Mutations in a minibinder against a DUF1493 domain-containing protein

The starting design is a 93-residue minibinder that lays one of its strands against a strand of the target, a DUF1493 domain-containing protein from Enterobacterales. All structures and binding effects described here are computed predictions, not experimental findings.

Target: MSQVIDDEVREFVKQELPLVTTLFLKVVEISDNSSLQGVYEPEDIAEMMEKYFQWFDVTPDSFSLHNYFPWEKKSIFSGNPVNAGKKPLTISMLIESAKAGCWIY

Starting design: SERRERARRIRERGFRINLEVLEANPELARRLLGIVERLSFQKVEDENGEAFLEIRIITRRGIEPFRVRVNSSNSIEEEAERFYEKLKRIANQ

This is the structural model for those sequences.
Amino acid sequence: MSQVIDDEVREFVKQELPLVTTLFLKVVEISDNSSLQGVYEPEDIAEMMEKYFQWFDVTPDSFSLHNYFPWEKKSIFSGNPVNAGKKPLTISMLIESAKAGCWIY
Amino acid sequence: SERRERARRIRERGFRINLEVLEANPELARRLLGIVERLSFQKVEDENGEAFLEIRIITRRGIEPFRVRVNSSNSIEEEAERFYEKLKRIANQ
């Protein structure tokens, strides 16, 4: 039962976000714990999240895109290894919130 | 919508390269391939139900958007490979 939801969320994210590859068409794989912001554009993530809340019937009341963006790619030159206090957004968070019926992060 | 806003931002970047321009200018296609970092692909349907592949060629100098008609029954991976092979053929002319 819970593994079915996990796979449904993983497939949903794969379907709703662009396919991103290296130059050699090697797919950039995303684990459940990878930050989506490191691979995908804010507009694509925002649209996916809107559909996610509807598709999985997840109450979005605590969700705010401002907690996750802007996402700054790491800059060695700045010496600042963190993304200005922004939270990572991960497939695992989507999975757990789908199980809970509401956004829990 | 956020997709309309993104389309506006892409137009404002000032690059309007399509496959016809690349076919007429193989050197430009070779230079583009030489700076590519990532490719981004998404299958979309227009209001008439026709399938397209939206492609973004992500380079260190910016993003080059492309849109090509595709067969809706083909996977995104198949269509991505078709596009890339076509781009390579153009660059090798």

Binder L39 and F41 form backbone hydrogen bonds with target T21 and L19, respectively. Binder V36, F41, I76, E81 and Y84 cover the target's hydrophobic L19, L23 and L25, while binder R3, R6, R9 and R56 form salt bridges with its acidic E43, D44 and E47. Each candidate mutates the working design, the best so far, and is compared with it.

The first candidate changes Y to W at position 84, in the third helix, where tyrosine hydrogen bonds to the backbone of target L23 and packs against L23 and L25. No effect on affinity is expected, and the mutation is not kept. Tryptophan makes no stable contact, but the pose shifts and binder F15 and L19 reach the target's F24–L25 loop, perhaps offsetting the losses.

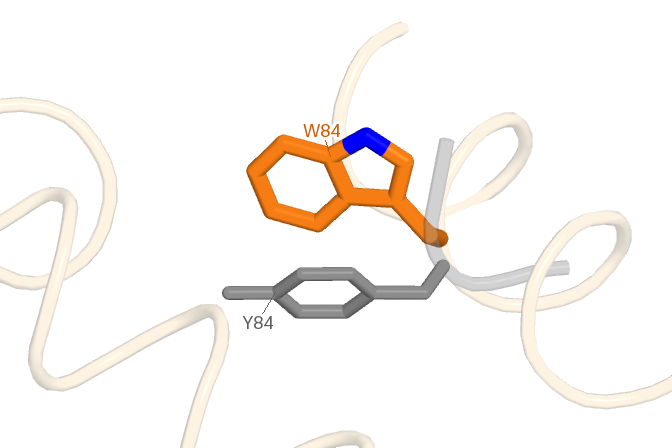
Y to W at position 84, with the old binder laid onto the new pose and no target residue near enough to draw; close-ups show old side chains gray, new ones orange and target residues blue. In every panel, a dashed line is a polar contact in that particular model; only those that persist from model to model count as bonds in the text.

The next candidate changes F to M at position 41 and R to M at position 56. F41, in the first strand, rests on target L19, T21 and L25; R56, in the second, pairs with target D44. Modeling suggests much poorer binding. No reliable pose emerges, and losing either the ring or the charge could be responsible.

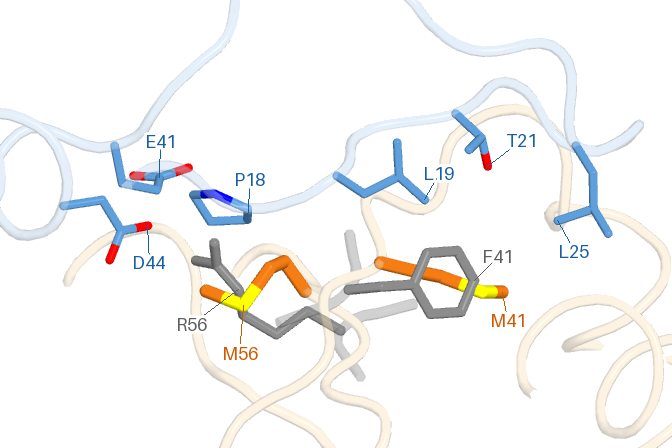
F to M at 41 and R to M at 56, laid onto the earlier pose, with target L19, T21, L25 and D44.

E to L at position 81 alters a third-helix residue that lies against target L25. The modeled mutation appears to leave binding about the same and is not kept. Leucine retains the contact, while binder Y84 loses its hydrogen bond, which may cancel any benefit from a more hydrophobic partner.

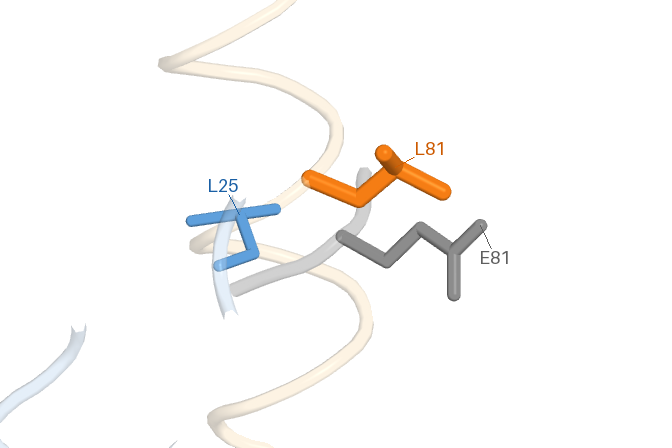
E to L at position 81, with target L25.

R to Y at position 3 is combined with I to A at position 76. R3, in the first helix, pairs with target E47, and binder I76, in the third, contacts target L19. Predicted binding trails far behind that of the working design. The complex has no dependable pose, possibly because a charge pair and hydrophobic bulk disappear together.

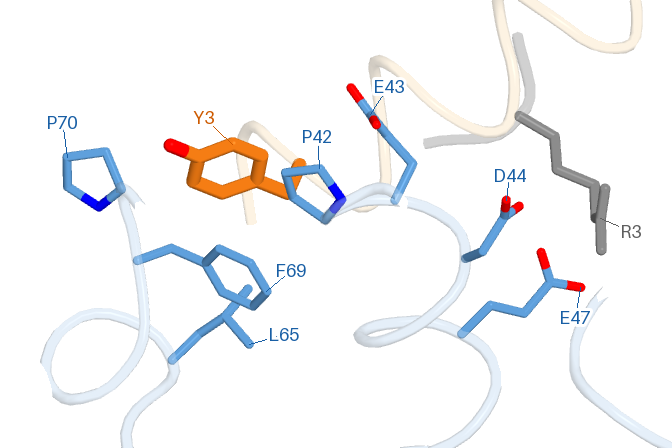
R to Y at position 3, laid onto the earlier pose, with target E43, D44 and E47.

Another candidate changes F to L at position 41 and R to V at position 56, the residues facing target L19 and D44. These mutations are predicted to weaken binding greatly. The binder again cannot be placed with confidence, suggesting that aliphatic side chains fail to replace the ring, the charge or both.

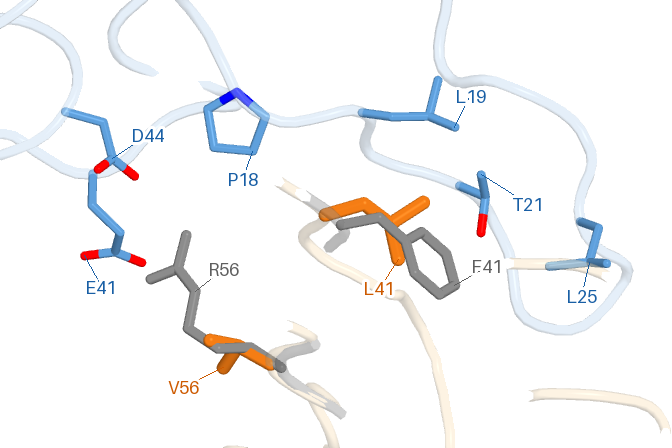
F to L at 41 and R to V at 56, laid onto the earlier pose, with target L19, T21, L25 and D44.

R to Y at position 3, the partner of target E47, is next paired with Q to L at position 42, a first-strand residue touching target P18. Computed binding deteriorates sharply, with no credible pose. Both candidates carrying Y3 fare badly, which points toward the lost salt bridge without isolating it.

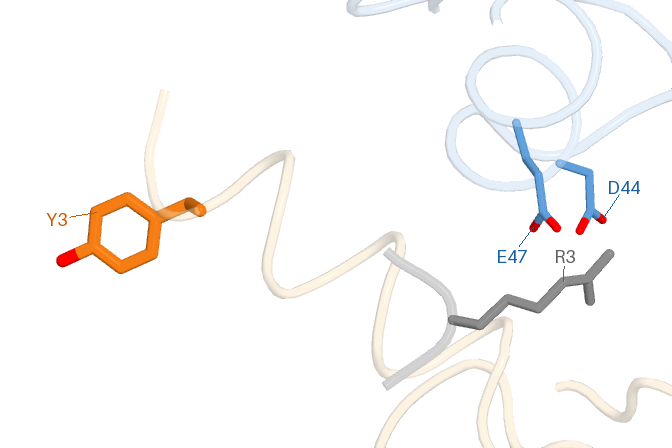
R to Y at position 3, laid onto the earlier pose, with target D44 and E47.

F to G at position 15, in the first helix, accompanies V to I at position 70, in a loop. Neither original residue consistently touches the target. The predicted effect on affinity is beneficial, and this becomes the working design. Neither new residue makes steady contact, so the contacts do not explain the gain.

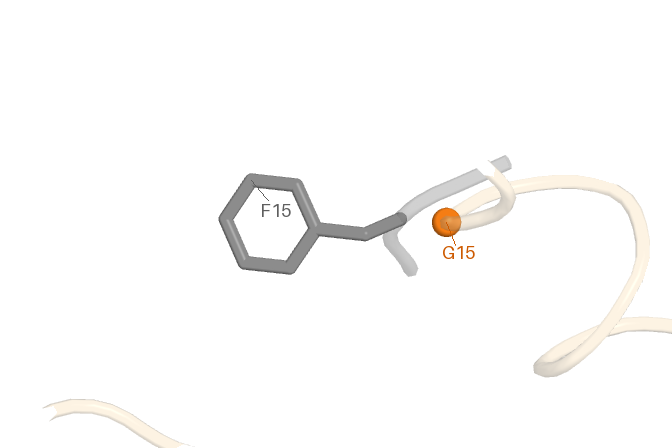
F to G at position 15, with no target residue near enough to draw.

F to A at position 41 removes the ring lying on target L19, T21 and L25. The calculation suggests far poorer binding, and no reliable pose remains. Alanine can still form backbone hydrogen bonds, so the likely cause is lost side-chain packing, consistent with both earlier candidates at this position.

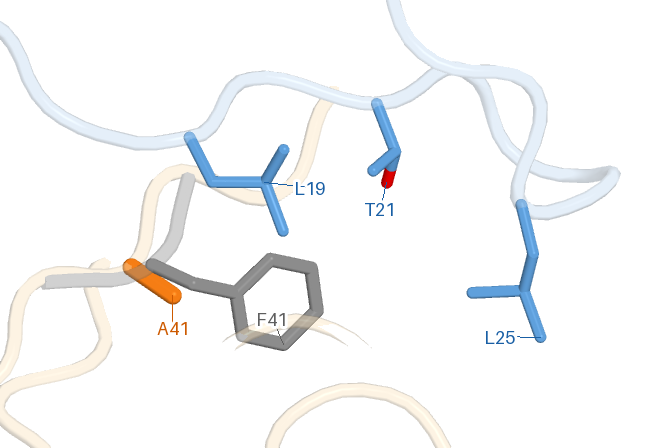
F to A at position 41, with target L19, T21 and L25.

R to Y at position 56 is combined with E to I at position 81. R56 touches target E41 and pairs with D44, while E81 contacts target L25. In the model, the pair appears to impair binding severely. I81 still reaches L25, but Y56 has no lasting contact. Since leucine was tolerated at 81, losing the arginine is the likelier cause, although β-branched isoleucine may also strain the helix.

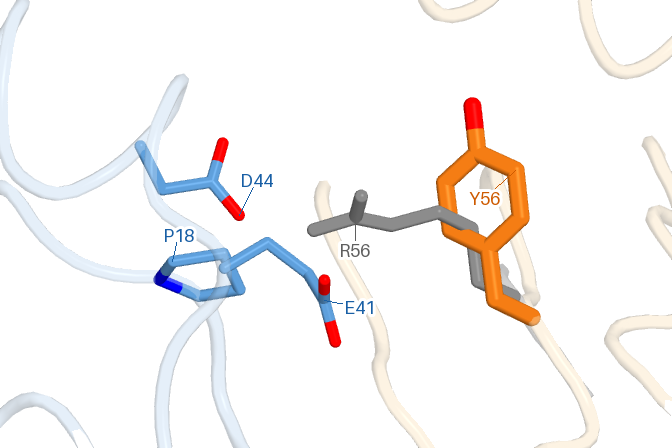
R to Y at position 56, with target P18, E41 and D44.

A to V at position 80 and A to L at position 91 both enlarge third-helix residues. A80 only grazes target L25, and A91 makes no regular contact. Predicted binding falls well below that of the working design. V80 reaches target L19 and L91 reaches F24, but binder V36 loses target L23, and binder F41 and E81 lose L25. The added bulk may displace better-fitting contacts.

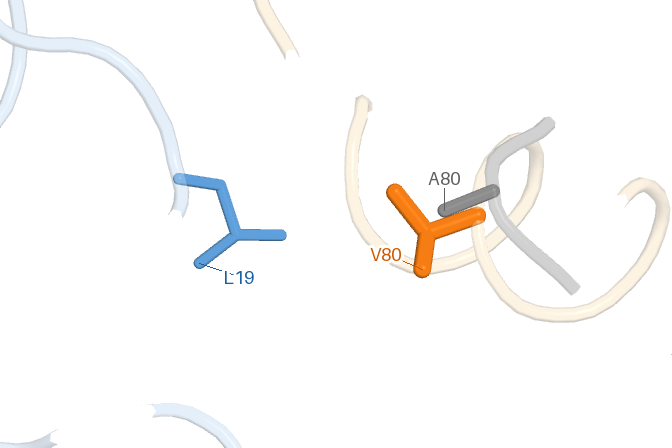
A to V at position 80, with target L19.

L to I at position 39 accompanies Q to R at position 42. L39 bonds to the backbone of target T21 and touches L23, while Q42 lies against target P18. The mutations are expected to leave binding roughly as it is, and neither is kept. I39 preserves both interactions, and R42 trades P18 for salt bridges to target D44 and E47, with no evident net benefit.

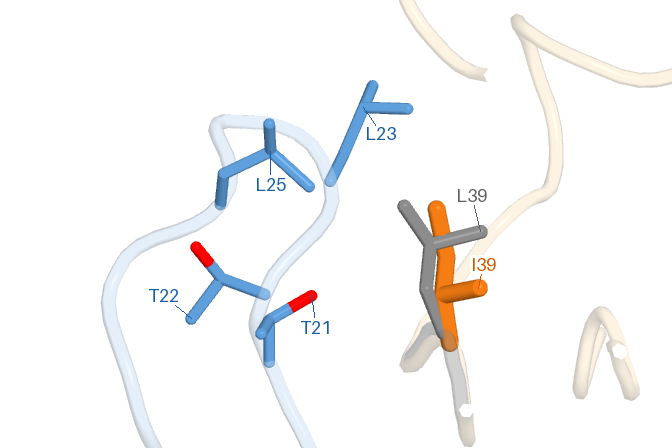
L to I at position 39, with target T21, T22, L23 and L25.

N to Y at position 18 replaces a first-helix residue with no stable target contact. Predicted binding improves, and the mutation enters the working design. Y18 packs against target L23 and L25 and hydrogen bonds to the L23 backbone. The pose shifts, bringing binder L19 onto target F24 and L25 and binder L22 onto F24. This fuller cover of the hydrophobic loop apparently outweighs the contacts lost between binder F41, R56 and I76 and target L25, D44 and L19, respectively.

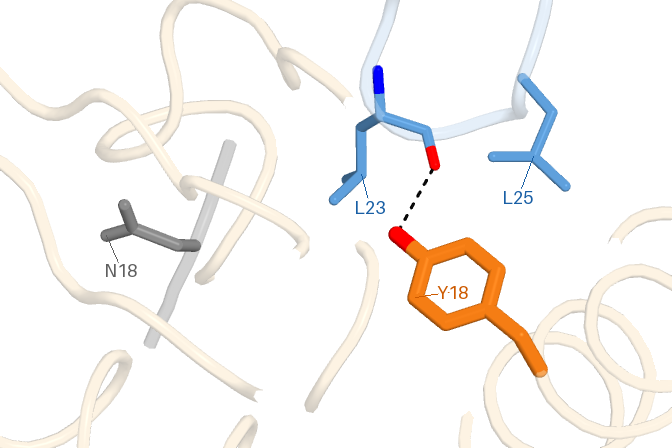
N to Y at position 18, with the old binder laid onto the new pose and target L23 and L25.

L to Y at position 19 is paired with L to E at position 33. Binder L19 contacts target F24 and L25, and L33, in the second helix, contacts target L23 and F24. The expected effect on affinity is detrimental. Y19 makes no steady contact and E33 keeps only F24. Thinner packing on the loop probably costs more than is recovered as binder F41 regains target L25 and binder R56 regains D44.

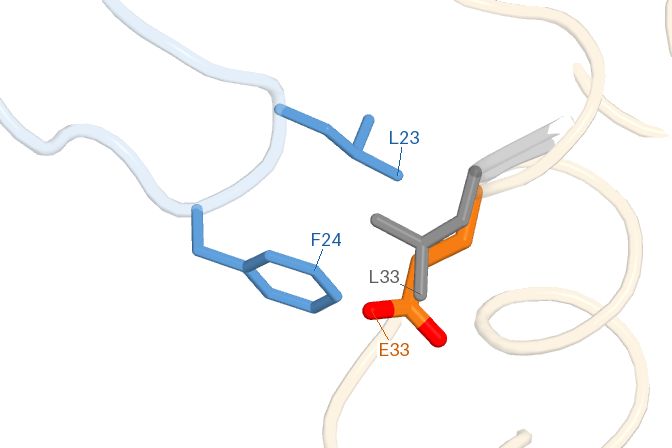
L to E at position 33, with target L23 and F24.

G to L at position 15 adds a side chain where glycine only brushes target L25. Modeling suggests poorer binding. L15 reaches target L19, but the pose shifts and binder L19 and L22 lose target F24. A bulky residue here may keep the helix from settling against the loop.

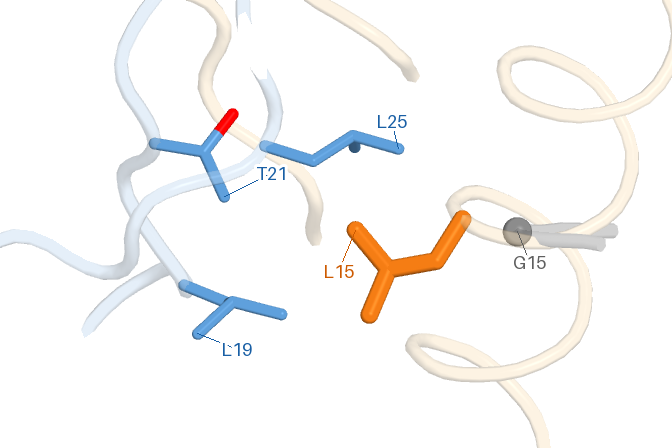
G to L at position 15, with the old binder laid onto the new pose and target L19, T21 and L25.

R to W at position 11 comes with R to V at position 38. R11, in the first helix, touches target L19. R38, in the first strand, packs on target V20, hydrogen bonds to the V39 backbone and pairs with E41, though it sits near the like-charged K73. The modeled pair appears to impair binding greatly. In a shifted pose, W11 contacts target L25 and V38 contacts target V20 and I76. Valine cannot make arginine's polar bonds, a plausible cost, though W11 may share responsibility.

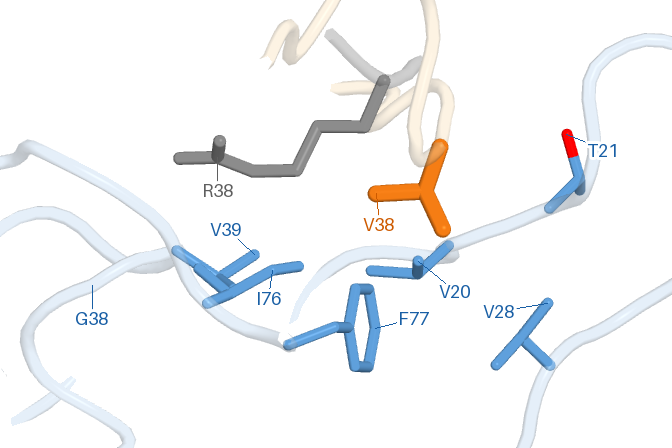
R to V at position 38, with target V20, T21, V39 and I76.

L to E at position 33, which contacts target L23 and F24, is now combined with Q to R at position 42, which here scarcely reaches target D44. Predicted binding surpasses that of the working design, and both mutations are kept. E33 retains F24, R42 packs on target P18 and forms a salt bridge with D44, and binder R38 is no longer close to target K73. Better charge matching is a likely reason, but neither mutation is tested alone.

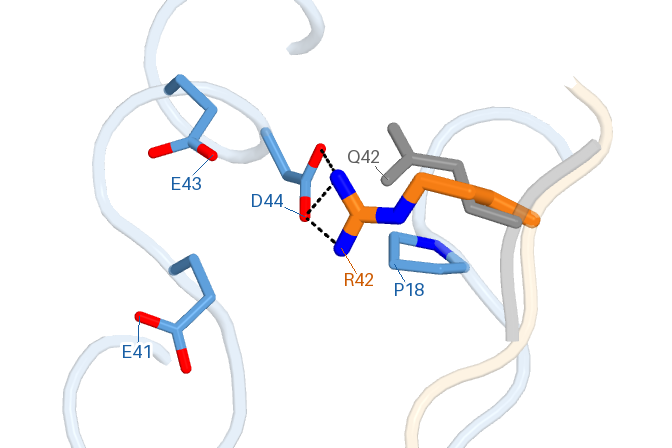
Q to R at position 42, with target P18, E41, E43 and D44.

L to Y at position 19, which rests on target F24 and L25, is paired with E to R at position 64, a third-strand residue without steady contact. The mutations are predicted to weaken binding. Y19 only skims F24, and R64 gains no partner. Both Y19 candidates lose packing and fare worse, suggesting that leucine fits this loop better.

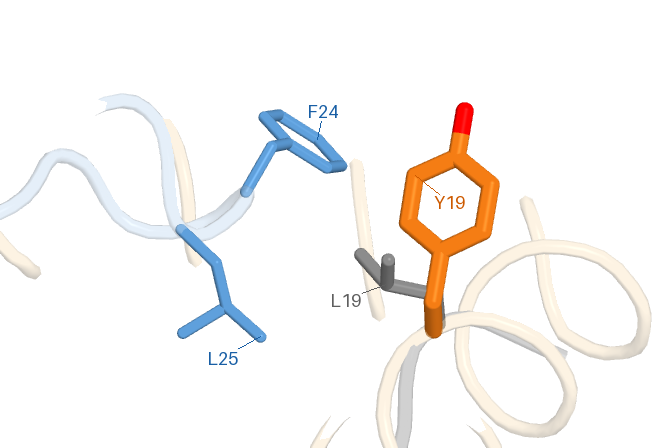
L to Y at position 19, with target F24 and L25.

The best design overall carries F to G at 15, N to Y at 18, L to E at 33, Q to R at 42 and V to I at 70. Its interface is modeled with confidence, and its predicted binding is far better than that of the starting design.

Final design: SERRERARRIRERGGRIYLEVLEANPELARRLEGIVERLSFRKVEDENGEAFLEIRIITRRGIEPFRVRINSSNSIEEEAERFYEKLKRIANQ

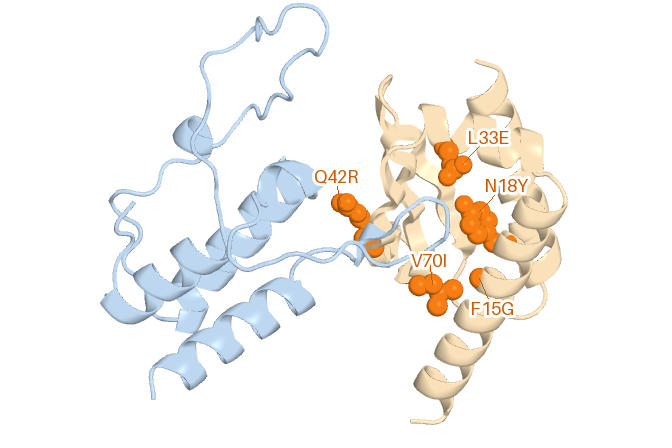
The final complex, with the target pale blue, the binder pale orange and side chains that differ from the start as orange spheres.

The predictions favor a binder that pairs with the target's L19–T21 strand through positions 39 and 41, with a branched hydrophobic residue at 39 and phenylalanine at 41. The target's L23–L25 loop is best covered by tyrosine at 18, which supplies both packing and a hydrogen bond, and leucine at 19, supported by binder L22, A29, L32 and V36. Arginines suit positions 42 and 56, opposite target D44 and E43, and position 38, beside target V20 and V39. The predictions argue against shrinking F41, adding bulk at 15 and, less certainly because the mutations were paired, placing tyrosine at 19, enlarging 80 and 91 together, or replacing the arginines at 3, 38 and 56 with uncharged residues.